Student: A tyrosine stands out among the helical leucines and isoleucines of this site on MobC, a plasmid mobilization relaxosome protein from Bacillota.

The target is: MRYKKKESELNHPHFVAVRLSDMELHLLDQSASALGISRSEYLRKMLAEKEIQNRIEIVTDMESLRKLVSEYGKIGSNLNQIARYFNSGGERSLAIESEIHQCIADLFQLRKQVLQLAGETNGSS

The starting binder is: MDEKEELARLVNRVSKRFRKHQKSFITFLKSGDSDDLSEWLEEFDEIFEELFEILELYREIYDEEDD

Modelled complex:
């Protein structure tokens, strides 16, 4: 408990405008009136007291999902093959080394595709 | 410990982690929750790290023959 912030340190310097339907405005007014506070104060309380769930809308077509699931299955199968090779006392093999490199590349591409599905690879860096 | 046995152990561990990671992917697809995506990414990055450890050990075992 290092320090407390004073309530007066909460400053409202930003303005946001939003359009509401008649029903939405009615509900807002009823809710604010029931608490004896302004519309603005009600909205600030809702923001401060509720976590807005971050729900990612996965907008996809079925072909893209099938490809992702297929790629996941292929990578898993390749890892199992590599594991079986070394578990059976596998010797040095350029083919197995190439398979390990391919797994890394495929995983990198799978990661990018899932983030694109989620809208997180927008190129900001 | 035998370095070839350690290599096999690391690959087995990555394979097991990847199967768990597939479950995490399905969980994210069903939920759409950003927390599930974040967990998926953390597990994914761990798998990357383990694969690079495997490559390093593979090179230590087999590229030593250049000397």

How do they meet?

Tutor: That tyrosine, target Y72, meets both binder helices. The structures and binding effects here are computed estimates, untested by experiment. Each design makes replacements in the template, the best binder so far. Residues are the binder's unless marked as the target's.

Student: What do G32P and R59A do?

Tutor: The pair is computed to be unfavorable. Loop residue G32 shares a backbone hydrogen bond with target I56. Proline, which has no amide hydrogen, loses it and rests against target I56 and I58. Position 59 makes no lasting contact either way, so the loop is the likelier cause.

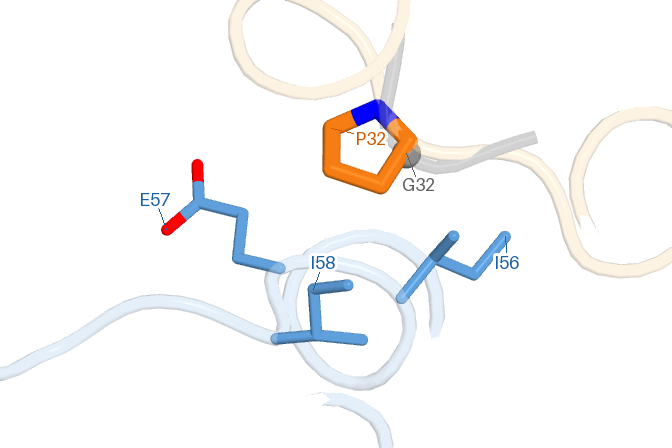
G32P beside target I56 and I58, with the old side chain gray, the new orange and target residues blue. In every panel, a dashed line is a polar contact in that particular model; the text follows the consensus of the predictions, so the two can differ.

Student: And Q22F with F48K?

Tutor: This design is predicted to bind more tightly and becomes the template. In helix 1, F22 meets target Y72 as glutamine did, perhaps benefiting from its ring. In helix 2, K48 keeps target F108 but gives up target I104 and L107. Neither replacement can be credited alone.

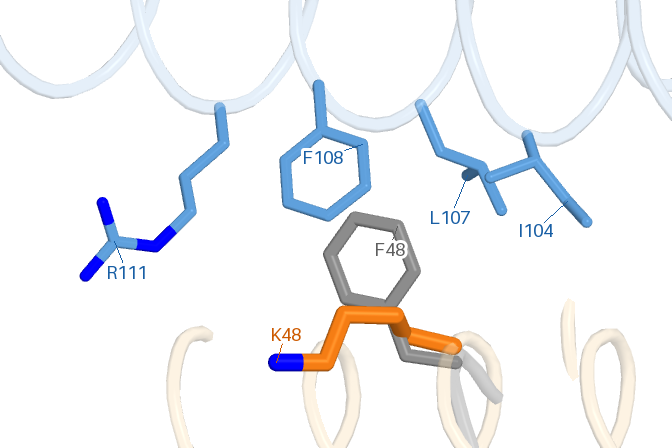
F48K near target I104, L107, F108 and R111.

Student: What about L29Y and L37W?

Tutor: Predicted binding is far weaker. Y29, in helix 1, trades target L117 for T60, while W37, in helix 2, adds target I58 to I56. W40 loses its hydrogen bond to target Y72. The larger rings may crowd this end.

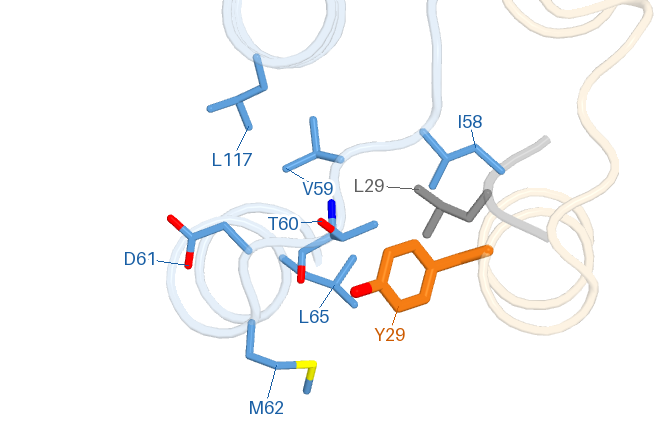
L29Y among target I58, T60, L65 and L117.

Student: How do G32E and I54V fare?

Tutor: They are computed to be unfavorable. Glutamate loses the loop's backbone bond to target I56, perhaps because the turn needs glycine's flexibility. Position 54 only grazes target I100 in either form.

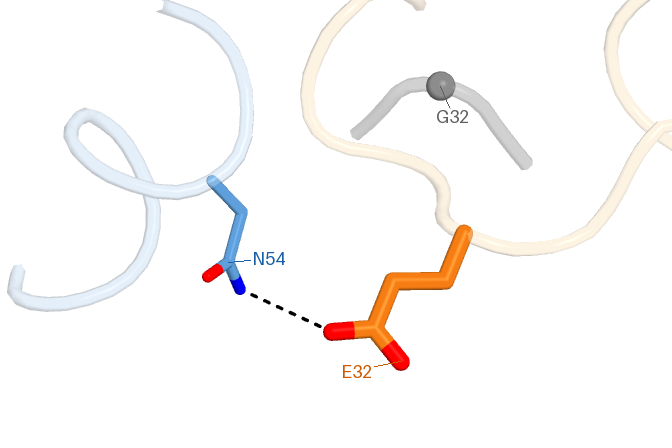
G32E near target N54, with the old binder overlaid on the new pose.

Student: And F28Y?

Tutor: It is predicted to bind more weakly. This helix 1 ring keeps target A118 but leaves target I56 and I58. The added hydroxyl probably suits those nonpolar neighbors poorly.

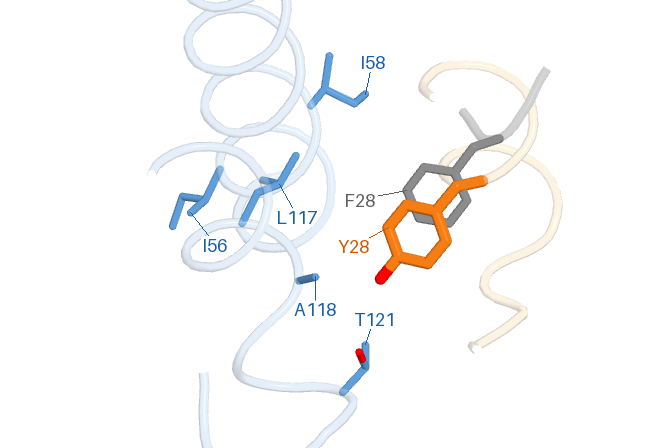
F28Y near target I56, I58 and A118.

Student: What happens with L37M and L51Y?

Tutor: They are computed to be strongly unfavorable. In helix 2, L37 touches target I56, and L51 target I104 and L107. The new design cannot be placed reliably, so its contacts are unknown and crowding by tyrosine is only a guess.

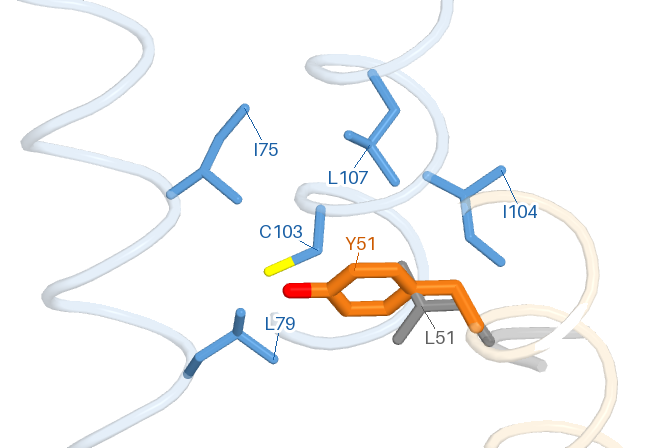
L51Y among target L79, C103, I104 and L107.

Student: What about Y58H?

Tutor: The design is predicted to bind far more weakly. Y58, late in helix 2, lies against target F86 and E97 and hydrogen-bonds to the backbone of target S93. Histidine retains only target F86, probably lacking the reach for the rest.

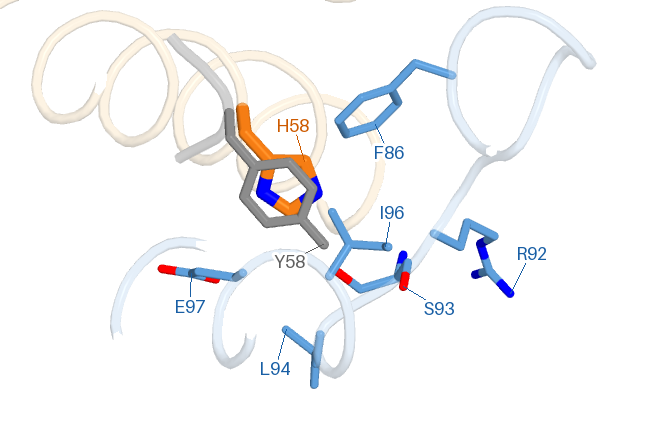
Y58H near target F86, S93 and E97.

Student: And R59Y?

Tutor: It is computed to be favorable and joins the template. By now R59 forms a salt bridge with target E97 and a hydrogen bond with target H101. Tyrosine hydrogen-bonds to both and also packs against that glutamate, which may explain the gain.

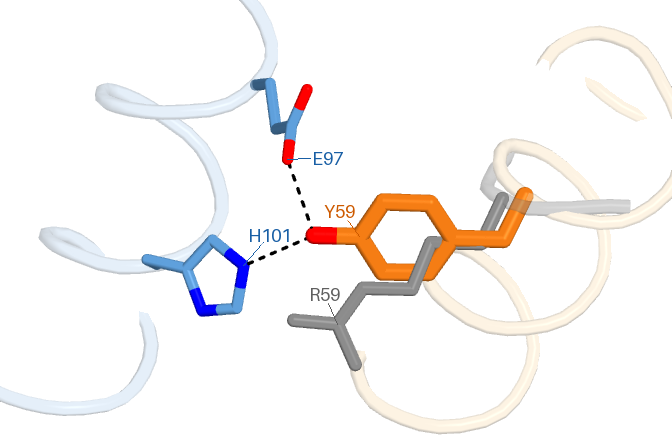
R59Y beside target E97 and H101.

Student: What does V11T do?

Tutor: Predicted binding tightens, so it is carried forward. Threonine resembles valine in shape, and both touch target I82, A83 and F86 from helix 1. Nearby, A8 gains a backbone hydrogen bond to target N87 while N12 loses its bond there. These contacts don't clearly explain the improvement.

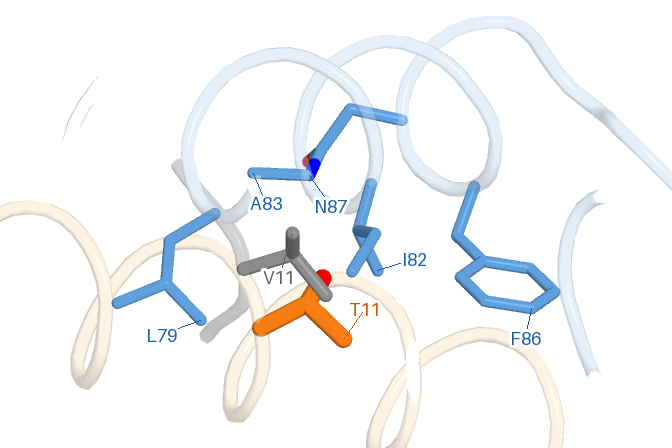
V11T beside target I82, A83 and F86.

Student: And K30G?

Tutor: It is computed to be about neutral, and the template stays. Neither residue at this helix 1 position holds a steady contact with the target.

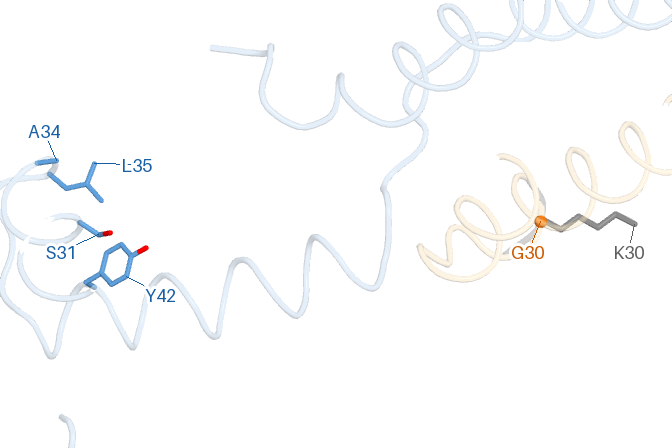
K30G with target S31, A34, L35 and Y42.

Student: How about F22T with Y58K?

Tutor: Much weaker binding is predicted. T22 keeps target Y72 but loses target V69. K58 retains target R92, while losing target F86 and E97 and the bond to target S93. That resembles Y58H, though either lost ring could contribute.

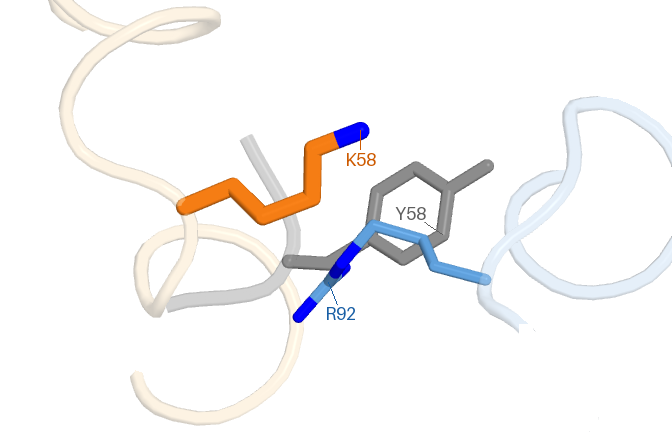
Y58K near target R92, with the old binder overlaid on the new pose.

Student: What of S31H?

Tutor: It is computed to be unfavorable. Neither residue at the end of helix 1 steadily touches the target, but neighboring G32 loses its bond to target I56, and S34 its packing there. Histidine may disturb the loop.

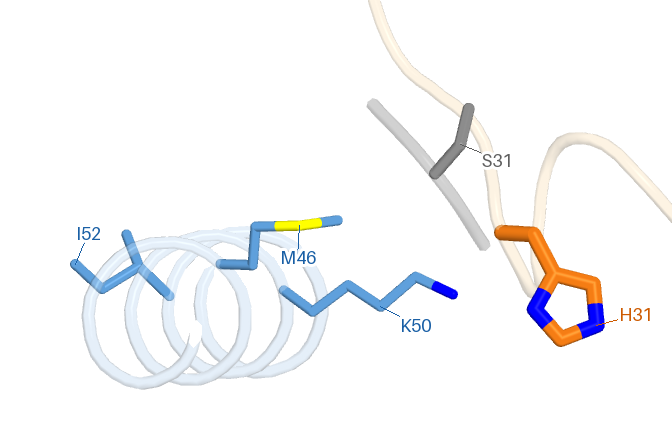
S31H with target M46, K50 and I52.

Student: And A8K with F52I?

Tutor: Predicted binding hardly changes, so neither is kept. K8 preserves alanine's contacts with target F86 and N87. In helix 2, the smaller I52 keeps target I104 but loses target F108, suggesting some tolerance there.

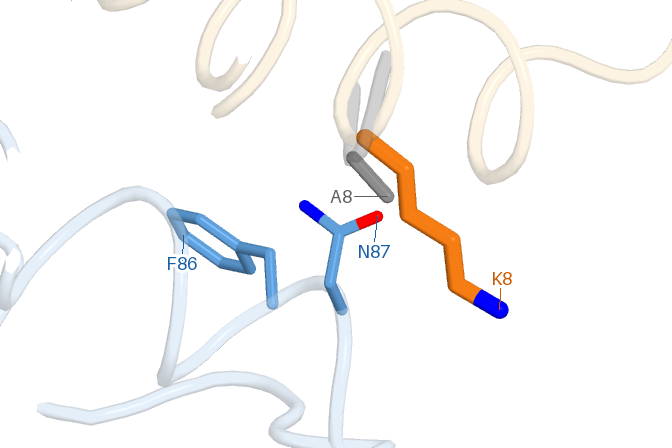
A8K beside target F86 and N87.

Student: What do H21N and T27K do?

Tutor: The design is predicted to bind more tightly and becomes the template. H21 hydrogen-bonds to target Y72, whereas N21 only brushes it. That tyrosine also loses W40's bond and instead bonds to the backbone at F18 and F22. Position 27, also in helix 1, has no lasting contact either way. The rearrangement may help, but neither replacement is isolated.

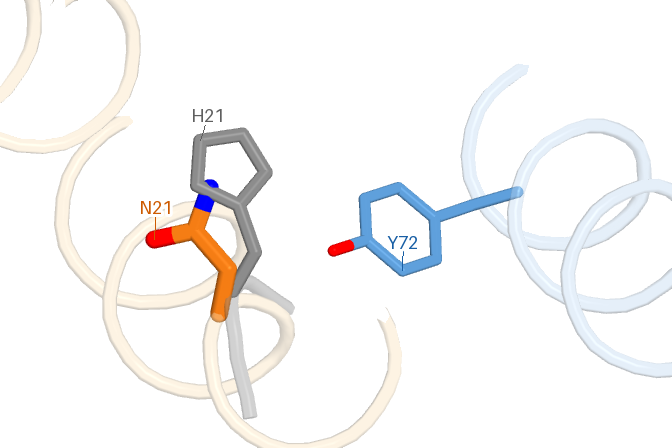
H21N beside target Y72.

Student: How do S31A and F52L fare?

Tutor: They are computed to be roughly neutral and are left out. A31 makes a backbone hydrogen bond to target R55, which serine only skims. L52, like isoleucine, keeps target I104 and loses target F108.

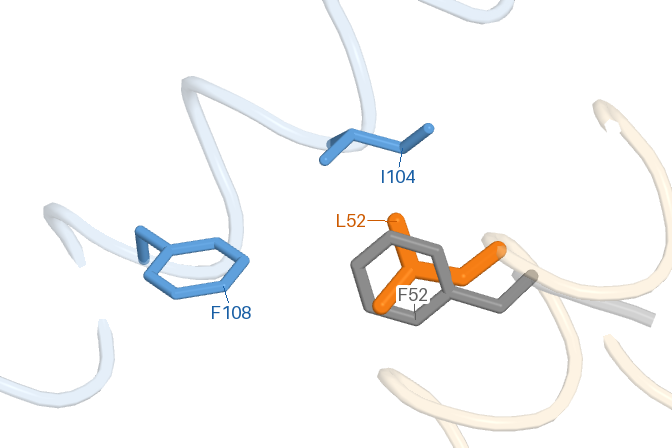
F52L beside target I104 and F108.

Student: And G32Y with Y58W?

Tutor: This design is predicted to bind more weakly. Y32 touches target T121 but loses the backbone bond to target I56. W58 adds packing against target S93 and I96, yet loses tyrosine's hydrogen bond. The extra packing apparently fails to repay the lost bonds, though the replacements' shares are unknown.

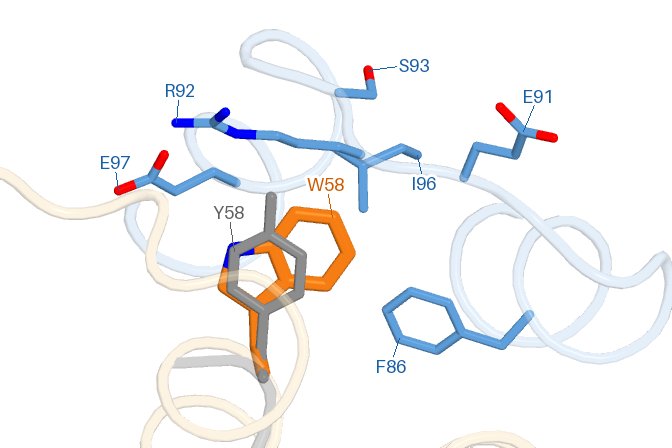
Y58W among target F86, R92, S93, I96 and E97.

Student: What about L41K?

Tutor: Predicted binding is about the same, and the template stands. L41, in helix 2, rests against target R111. Lysine brings a like charge near that arginine but touches target L115, possibly offsetting the repulsion.

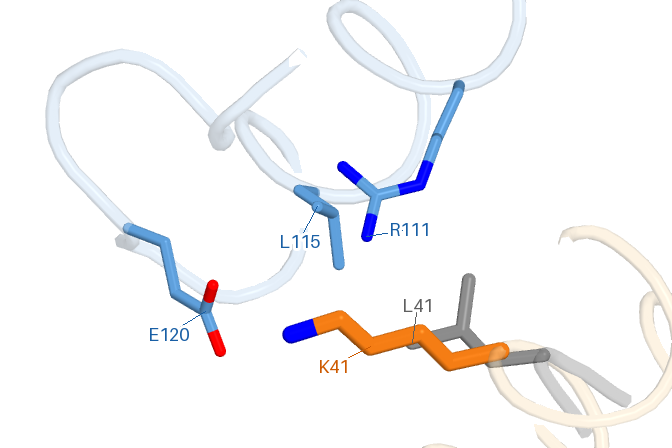
L41K near target R111 and L115.

Student: Which design is best overall?

Tutor: The one carrying V11T, H21N, Q22F, T27K, F48K and R59Y. It is predicted to bind far more tightly than the start, with a confidently modeled interface.

Its sequence is: MDEKEELARLTNRVSKRFRKNFKSFIKFLKSGDSDDLSEWLEEFDEIKEELFEILELYYEIYDEEDD

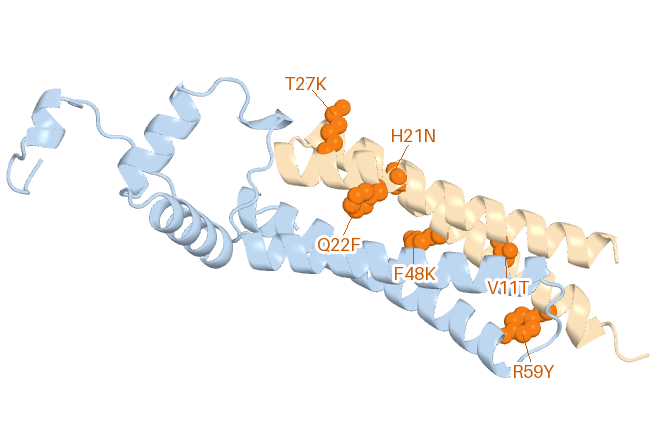
The final complex, with the target pale blue, the binder pale orange and changed side chains as orange spheres.

Student: What does this target want from a binder?

Tutor: The predictions favor a long nonpolar face with well-placed hydrogen bonds toward each end. In the middle, F18, F22 and F25 surround target Y72, while F44 and L51 cover target L107 and I104.

At one end, they favor tyrosine at 58, reaching the backbone of target S93, tyrosine at 59, bonding to target E97 and H101, and a small threonine at 11 against target F86. At the other, they favor phenylalanine at 28 and glycine at 32, with its backbone bond to target I56.

They argue against histidine at 31 or 58 and a hydroxyl on ring 28. Paired replacements also caution, less conclusively, against replacing G32, putting lysine or tryptophan at 58, or exchanging leucines 29, 37 and 51 for longer or bulkier residues. Positions 8, 30, 41 and 52 appear to tolerate the replacements tried, so they look like safer places to vary.